Researcher: The target is an Rrf2 family transcriptional regulator from a Bacillota bacterium, and the site mixes exposed hydrocarbon with polar and positively charged side chains. How does a binder cover the greasy parts while accommodating the charges? The starting design is a helical minibinder of 63 residues.

Target: MAITKKAEYAVLILMDLVLQLGDEFSTAQEIAERQRIPQTFTPQIIAILTRAGWIEGVRGPGGGVRPVVDLSSLSVLDVIETVDGPVVITRCLTEEAQMTCENRGQCPLCKLWAEAQEAMLKVLREATIGKLAEEKQRLMLAKTGT

Starting binder: PSRYERIARAFEEFLEEHGDAGLNDYELMLAFIGMYNDDEEDISDEEFEEYMRVAEEVMRRRQ

This is the structural model for those sequences.
């Protein structure tokens, strides 16, 4: 399957930043601790997200990263594609494979895979970072609530 | 080019693209190692230390 740990952690980082109400900076270490992401993995993802133009960083004491756009409106699909590139469930669905496949037009699996892929993309496109942040808060309150 | 020179050049290119990400020097070196080795594969402790040592020397030269 096409979704990497890198993409998963990117979604968690953005969700974490939405949860940090206000204009405060979060360090890579703080984000990794809150979301239980490997410390060695988080800086690389922060670099990707900053290059995407979604967060900004400040070095030094009191620094870290914070959002520069409305992260709540980003879809999970947007994040995955920024980190991993186009999402495909099988290599047959890549643009290159479809242009070079010797079984094109004679393979019943192409339609099947395309339909499965579109169903997956629909789910990911409709999921937003904001909805995930709301669900995280709901789950946390249920665990510690009455 | 030597293994050292290949790693050093790669880190210099990484810094040109990512040096303004709000990461401290240690974090930039970690991000480089992760991107250079593709995080889907494990590297040995010896490889990690080698990459860190090269990256630290490049950082020192840039000061």
């Amino acid at each position: 399957m096409a979704i990497t740990k890198k993409a998963e952690y990117a979604v968690l980082i953005l969700m974490d930043l939405v949860l940090q109400l206000g204009d405060e900076f979060s360090t890579a270490q703080e984000i990794a601790e809150r979301q239980r992401i490997p410390q060695t993995f988080t800086p690389q993802i922060i670099a990707i997200l900053t290059r995407a133009g979604w967060i900004e960083g400040v070095r030094g004491p009191g620094g870290g990263v914070r959002p520069v756009v409305d992260l709540s409106s980003l879809s999970v699909l947007d994040v995955i594609e920024t980190v991993d590139g186009p999402v495909v469930i099988t290599r047959c669905l890549t643009e290159e494979a479809q242009m070079t496949c010797e079984n094109r037009g004679q393979c019943p699996l192409c339609k099947l895979w395309a339909e499965a892929q579109e169903a997956m993309l629909k789910v990911l496109r409709e999921a937003t970072i904001g909805k995930l942040a709301e669900e995280k808060q709901r789950l946390m309150l249920a665990k510690t609530g009455t | 080019p030597s293994r050292y020179e290949r790693i050093a050049r790669a880190f210099e290119e990484f810094l040109e693209e990512h040096g303004d990400a709000g990461l401290n020097d240690y974090e930039l070196m970690l991000a480089f190692i992760g991107m250079y080795n593709d995080d889907e594969e494990d590297i040995s402790d010896e490889e990690f230390e080698e990459y860190m040592r090269v990256a630290e020397e490049v950082m020192r030269r840039r000061q």

Modeller: The structures and binding effects here are all computed, and would need confirming by experiment. The binder's second helix lies against the target's Pro43, Gln44 and Ile48, its first helix meets Ala47 and Arg51, and the loop between them runs past Arg59. Each variant is compared with the template, the best design so far.

Researcher: What consequence does Gly22→Leu have for binding?

Modeller: Predicted binding becomes weaker. The binder's Gly22 sits in that connecting loop, just grazing the target's Gly57, Val58, Arg59 and Gly64. With leucine, no reliable bound arrangement emerges. There may be no room for a side chain, or the loop may need backbone angles that favor glycine.

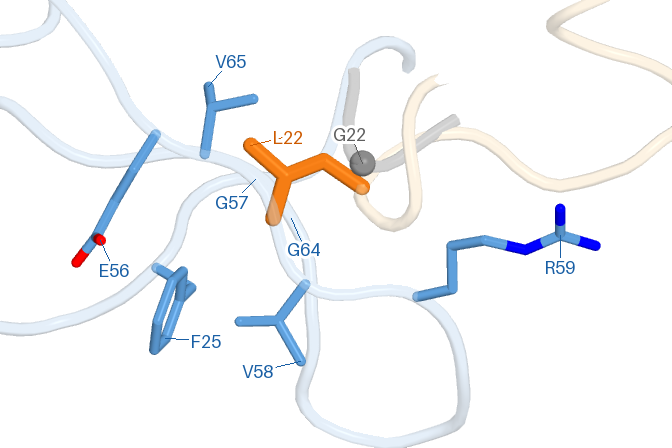
Gly22→Leu, overlaid on the template's pose near target Gly57, Val58, Arg59 and Gly64, with the old side chain gray, the new one orange and target residues blue. Here and below, any dashes link polar atoms that lie close in one sampled model; the text goes by what most predictions agree on, which may be fewer bonds.

Researcher: Would you expect Asp39→His to help the binder engage the target?

Modeller: No, predicted engagement seems unaffected. Asp39, in the loop after the binder's second helix, rests against the target's Phe41, while histidine finds no lasting partner. That contact appears dispensable. The template stays as it is.

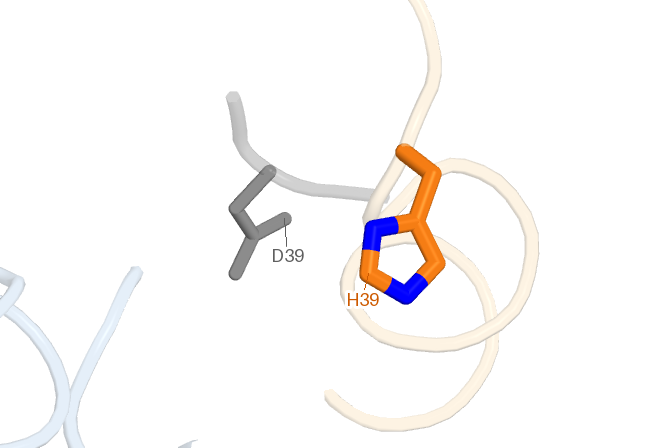
Asp39→His, with the template overlaid on the variant's pose and no target residue near enough to draw.

Researcher: True or false: Met35→Ile would boost predicted affinity.

Modeller: True, it goes up greatly, and this becomes the template. Met35, on the second helix, lies against the target's Gln44 and Ile48; isoleucine keeps the Ile48 contact. Elsewhere, binder Asp38 gains a salt bridge to target Lys6, and binder Ala21 leaves target Ala47. A shorter, less flexible hydrophobic side chain may seat the helix better.

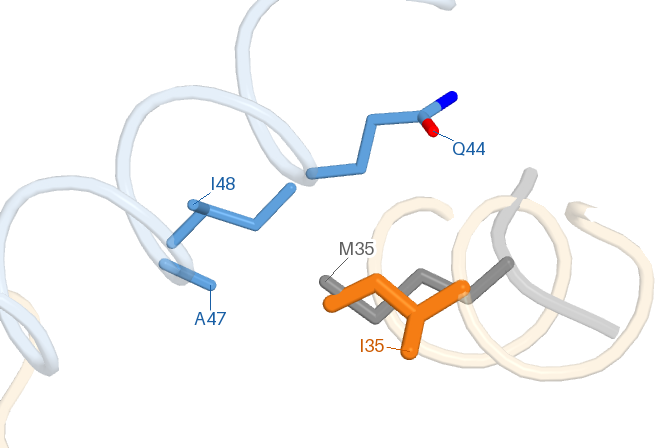
Met35→Ile beside target Gln44, Ala47 and Ile48.

Researcher: Is His18→Tyr likely to be harmful to binding?

Modeller: No, it is predicted to be beneficial, and Tyr18 joins the template. On the binder's first helix, both rings lie against the target's Ala47 and Arg51. The larger tyrosine plausibly covers the alanine's methyl group and the arginine's long side chain more fully.

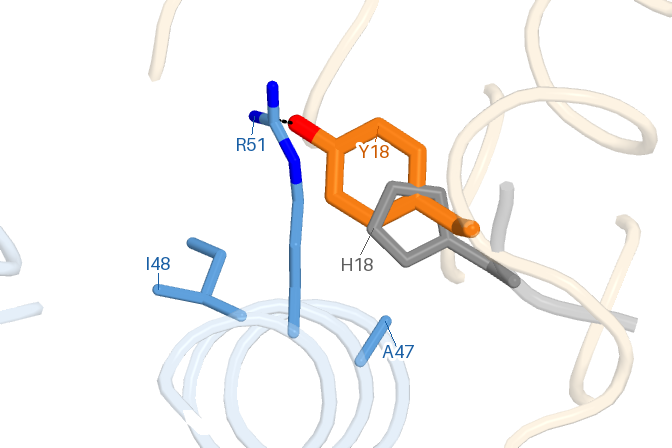
His18→Tyr beside target Ala47, Ile48 and Arg51.

Researcher: Relative to the template, is the Arg6→Glu variant a tighter or a looser binder?

Modeller: Neither; computed affinity roughly matches, so Arg6 stays. This position on the binder's first helix has no persistent contact with the target in either form, which probably explains why reversing its charge matters so little.

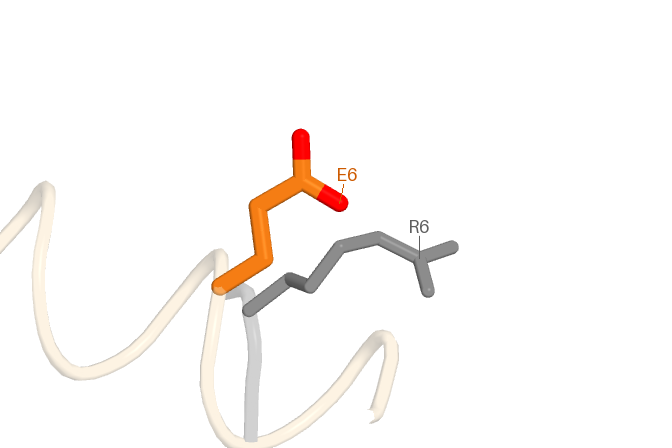
Arg6→Glu, with no target residue within drawing range.

Researcher: What does Glu40→Ile do to binding?

Modeller: Predicted binding is essentially unchanged, and the change is not kept. Glu40, in the loop after the binder's second helix, has no regular partner. Isoleucine settles against the target's Phe41, as does the binder's neighboring Glu41. Extra contact from a possibly mobile loop need not pay.

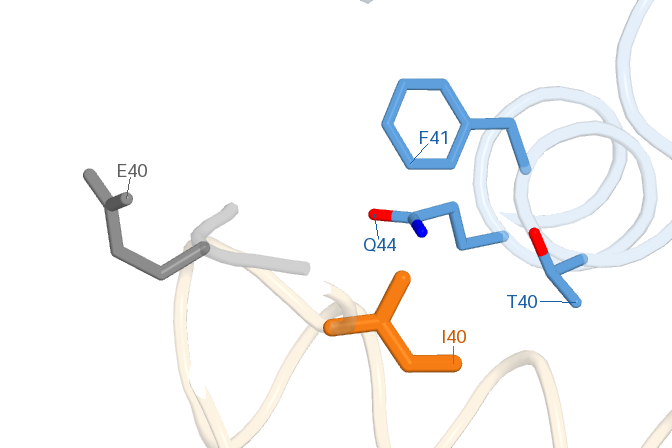
Glu40→Ile near target Thr40, Phe41 and Gln44, with the template overlaid on the variant's pose.

Researcher: Would you expect Ile35→Met to help, with Tyr18 now in place?

Modeller: No, it should greatly hinder engagement in the model. Here both side chains touch the target's Gln44 and Ile48, though with methionine the binder's Asp20 loses contact with target Arg59. The local contacts don't explain so large a drop, but isoleucine is now preferred in both backgrounds, and it stays.

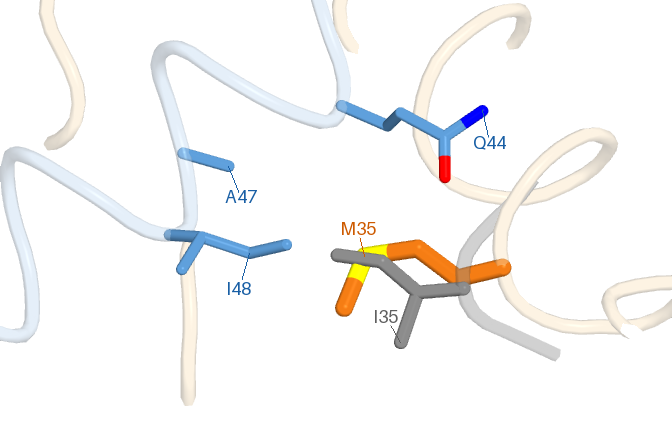
Ile35→Met beside target Gln44, Ala47 and Ile48.

Researcher: True or false: Gly22→Trp would raise the computed affinity.

Modeller: False; it falls steeply. Where the binder's glycine skims the target around Gly57 and Val58, tryptophan leaves no dependable model of the complex. As with leucine, crowding or a strained loop is the likely cause.

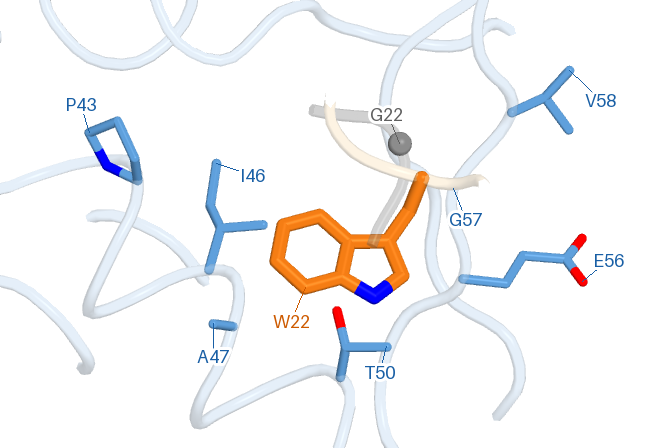
Gly22→Trp near target Ile46, Thr50, Gly57 and Val58.

Researcher: Are Asp20→Tyr, Met29→Ala and Glu56→Leu together likely to harm binding?

Modeller: No, the predictions make them beneficial, and all three enter the template. Binder loop position 20 lies against target Arg59 before and after, and an aromatic ring can stack on arginine's flat, charged end. Positions 29 and 56, on the binder's second and third helices, have no sustained target contact either way. Tyr20 is a tempting explanation, but this variant cannot apportion the credit.

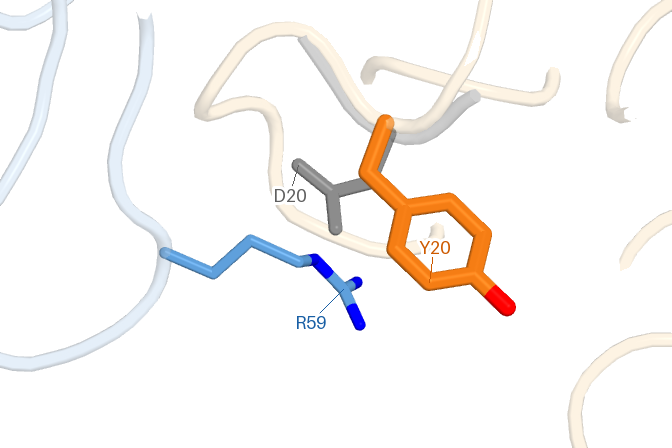
Asp20→Tyr beside target Arg59.

Researcher: Is the Ala21→Phe variant tighter or looser than the template?

Modeller: Much looser, by prediction. Ala21, in the binder's connecting loop, sits against the target's Thr50. Phenylalanine touches both Thr50 and Ala47, but binder Tyr18 loses its contact with target Ile48. The bulky ring may be wedging its neighbors out of position.

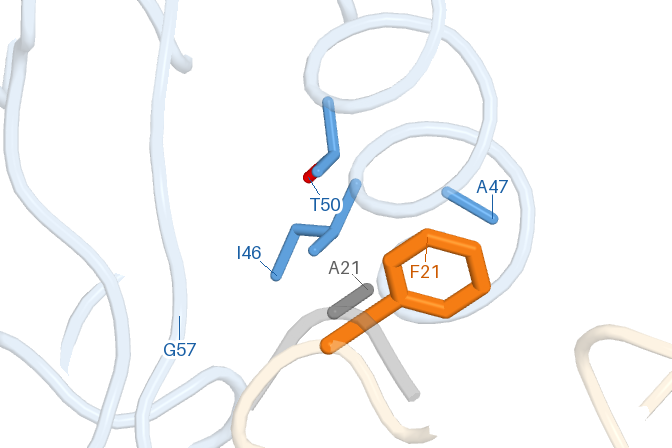
Ala21→Phe beside target Ile46, Ala47, Thr50 and Gly57.

Researcher: What consequence does Ala31→Asp have?

Modeller: Predicted binding becomes far weaker. Ala31, on the binder's second helix, nestles against the target's Pro43 and Gln44, and with aspartate the complex cannot be placed with confidence. A larger, charged group in this close fit would presumably have to shed water without finding an opposite charge.

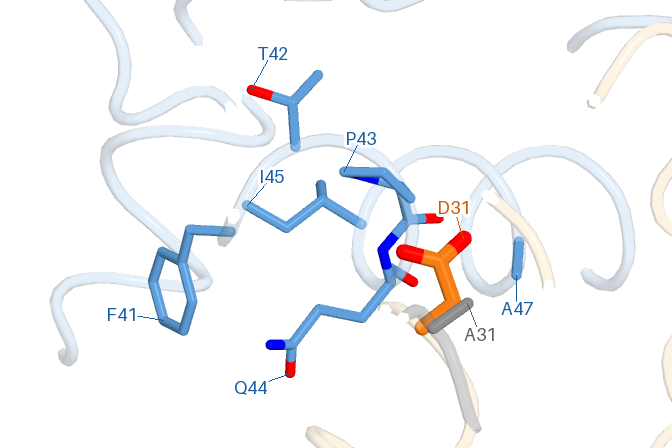
Ala31→Asp, overlaid on the template's pose near target Pro43, Gln44 and Ala47.

Researcher: Would you expect Tyr20→Asn, Glu27→Asp and Phe48→Trp together to help?

Modeller: No, modelled engagement is about the same, so the template stands. On the binder, Asn20 still touches target Arg59, the shorter Asp27 on the second helix still touches Pro43, and position 48 on the third helix stays out of steady contact. Binder Ala21 also regains target Ala47. A ring at position 20 may not be essential, although opposing effects could be cancelling.

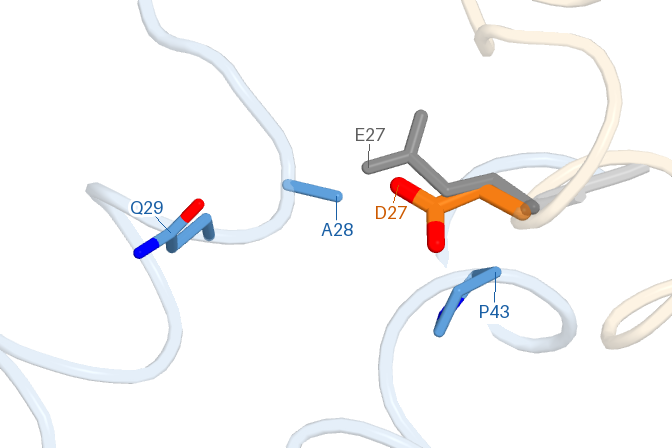
Glu27→Asp near target Ala28, Gln29 and Pro43.

Researcher: True or false: Tyr20→Val alone would boost predicted affinity.

Modeller: False; it goes down. Valine gives up the target's Arg59 and lies against Ala47 instead. The binder's Ala21 leaves target Thr50 and forms a backbone-to-backbone hydrogen bond with Arg59, while binder Phe14 reaches Ala47. The loop seems to resettle less favorably. Aspartate, tyrosine and asparagine all keep the side of Arg59 company, perhaps because each has a flat, polar group that valine lacks.

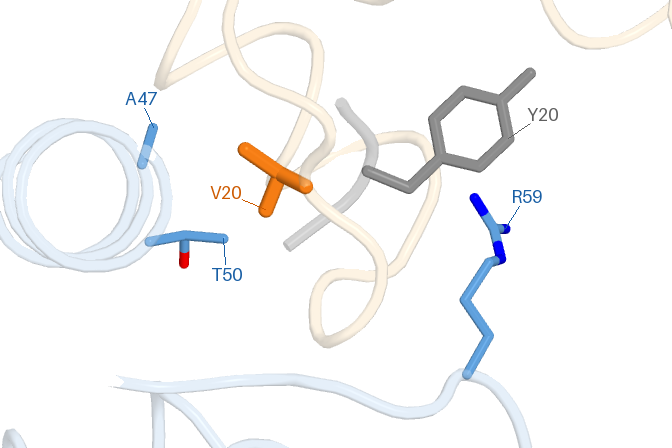
Tyr20→Val among target Ala47, Thr50 and Arg59.

Researcher: Is the combination of Ala21→Ser, Glu27→Asp and Met59→Phe likely to be harmful?

Modeller: Yes, it is predicted to harm binding. The binder's Ser21 keeps target Thr50 and its Asp27 keeps Pro43, while Phe59 on its third helix loses methionine's faint contact with the target's Arg59. Binder Tyr18 again comes off target Ile48, as it does with Phe21. That casts suspicion on position 21, but no single change can be blamed.

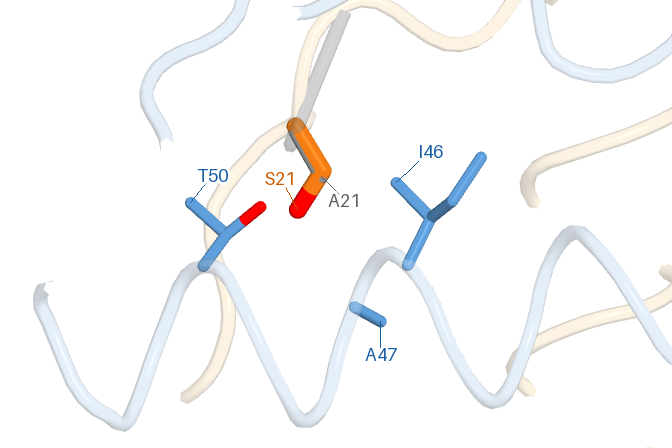
Ala21→Ser beside target Ile46, Ala47 and Thr50.

Researcher: Does a variant with Glu17→Gln, Gly22→Gln and Ile35→Val bind more tightly or more loosely?

Modeller: Far more loosely, in the prediction. In the template, Glu17 on the first helix lies along target Arg51 and forms a salt bridge with it, Gly22 skims the target around Gly57, and Ile35 touches Gln44. The variant has no trustworthy pose. Replacing Gly22 might suffice, given leucine and tryptophan, but the lost charge and the smaller valine could also contribute.

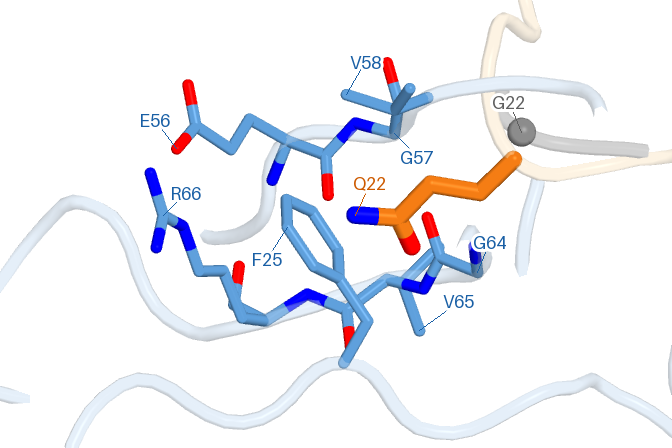
Gly22→Gln, overlaid on the template's pose near target Gly57, Val58 and Gly64.

Researcher: What does Leu30→Thr mean for binding?

Modeller: Computed binding becomes weaker. Leu30, on the binder's second helix, rests on the target's Pro43. Threonine touches both Pro43 and Thr40, but it is smaller and more polar, so it probably covers the proline's hydrocarbon ring less well. It is also less comfortable in a helix.

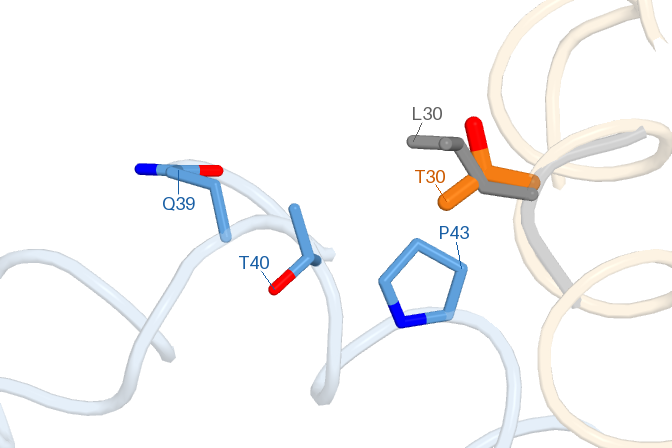
Leu30→Thr near target Gln39, Thr40 and Pro43.

Researcher: Would you expect Asp38→Ala to help engagement?

Modeller: No, predicted engagement seems unaffected, and Asp38 stays. This binder loop residue forms a salt bridge with target Lys6, which alanine only brushes. The pair is probably exposed to water and worth little, so it is unlikely to explain the earlier gain with Ile35.

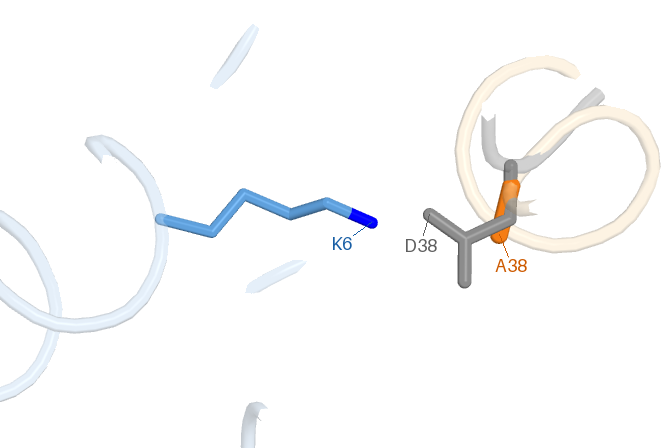
Asp38→Ala near target Lys6.

Researcher: Which design comes out best overall?

Modeller: The one carrying His18→Tyr, Asp20→Tyr, Met29→Ala, Met35→Ile and Glu56→Leu. Its predicted binding is far better than the starting design's, and its interface is modelled with confidence.

Final binder: PSRYERIARAFEEFLEEYGYAGLNDYELALAFIGIYNDDEEDISDEEFEEYMRVALEVMRRRQ

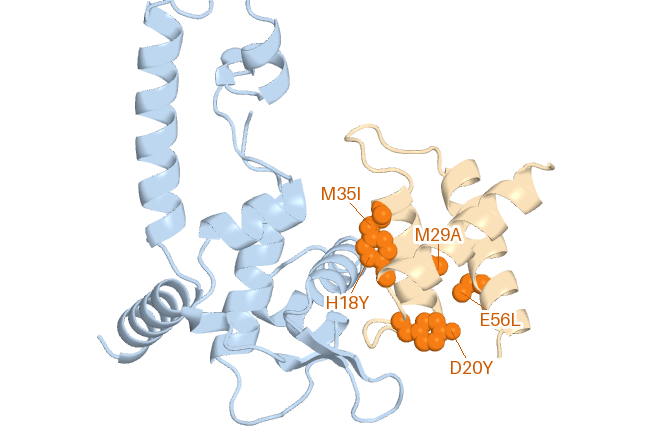
The final complex, with the target pale blue, the binder pale orange and the side chains that differ from the start as orange spheres.

Researcher: What does this target want from a binder?

Modeller: The predictions favor a close, largely hydrophobic fit along the target helix from Pro43 to Arg51. On the binder, that means isoleucine over methionine at 35, by Gln44 and Ile48; tyrosine over histidine at 18, across Ala47, Ile48 and Arg51; leucine at 30, on Pro43; and a small, uncharged Ala31. The connecting loop does best with Gly22, a compact Ala21 against target Thr50, and a residue at 20 that can lie against target Arg59, such as tyrosine.

The binder's Leu23 also touches target Pro43 and Ile46 and hydrogen-bonds to Arg59 through its backbone, while its Asp25 and Glu17 form salt bridges with target Arg59 and Arg51. None of these is changed on its own, so their worth is unknown.

The predictions argue against bulk at binder positions 21 and 22, valine at 20, threonine at 30 and aspartate at 31. They show little reward for the peripheral contacts with the target's Phe41 and Lys6, and favor a good fit at the center over simply touching more of the target.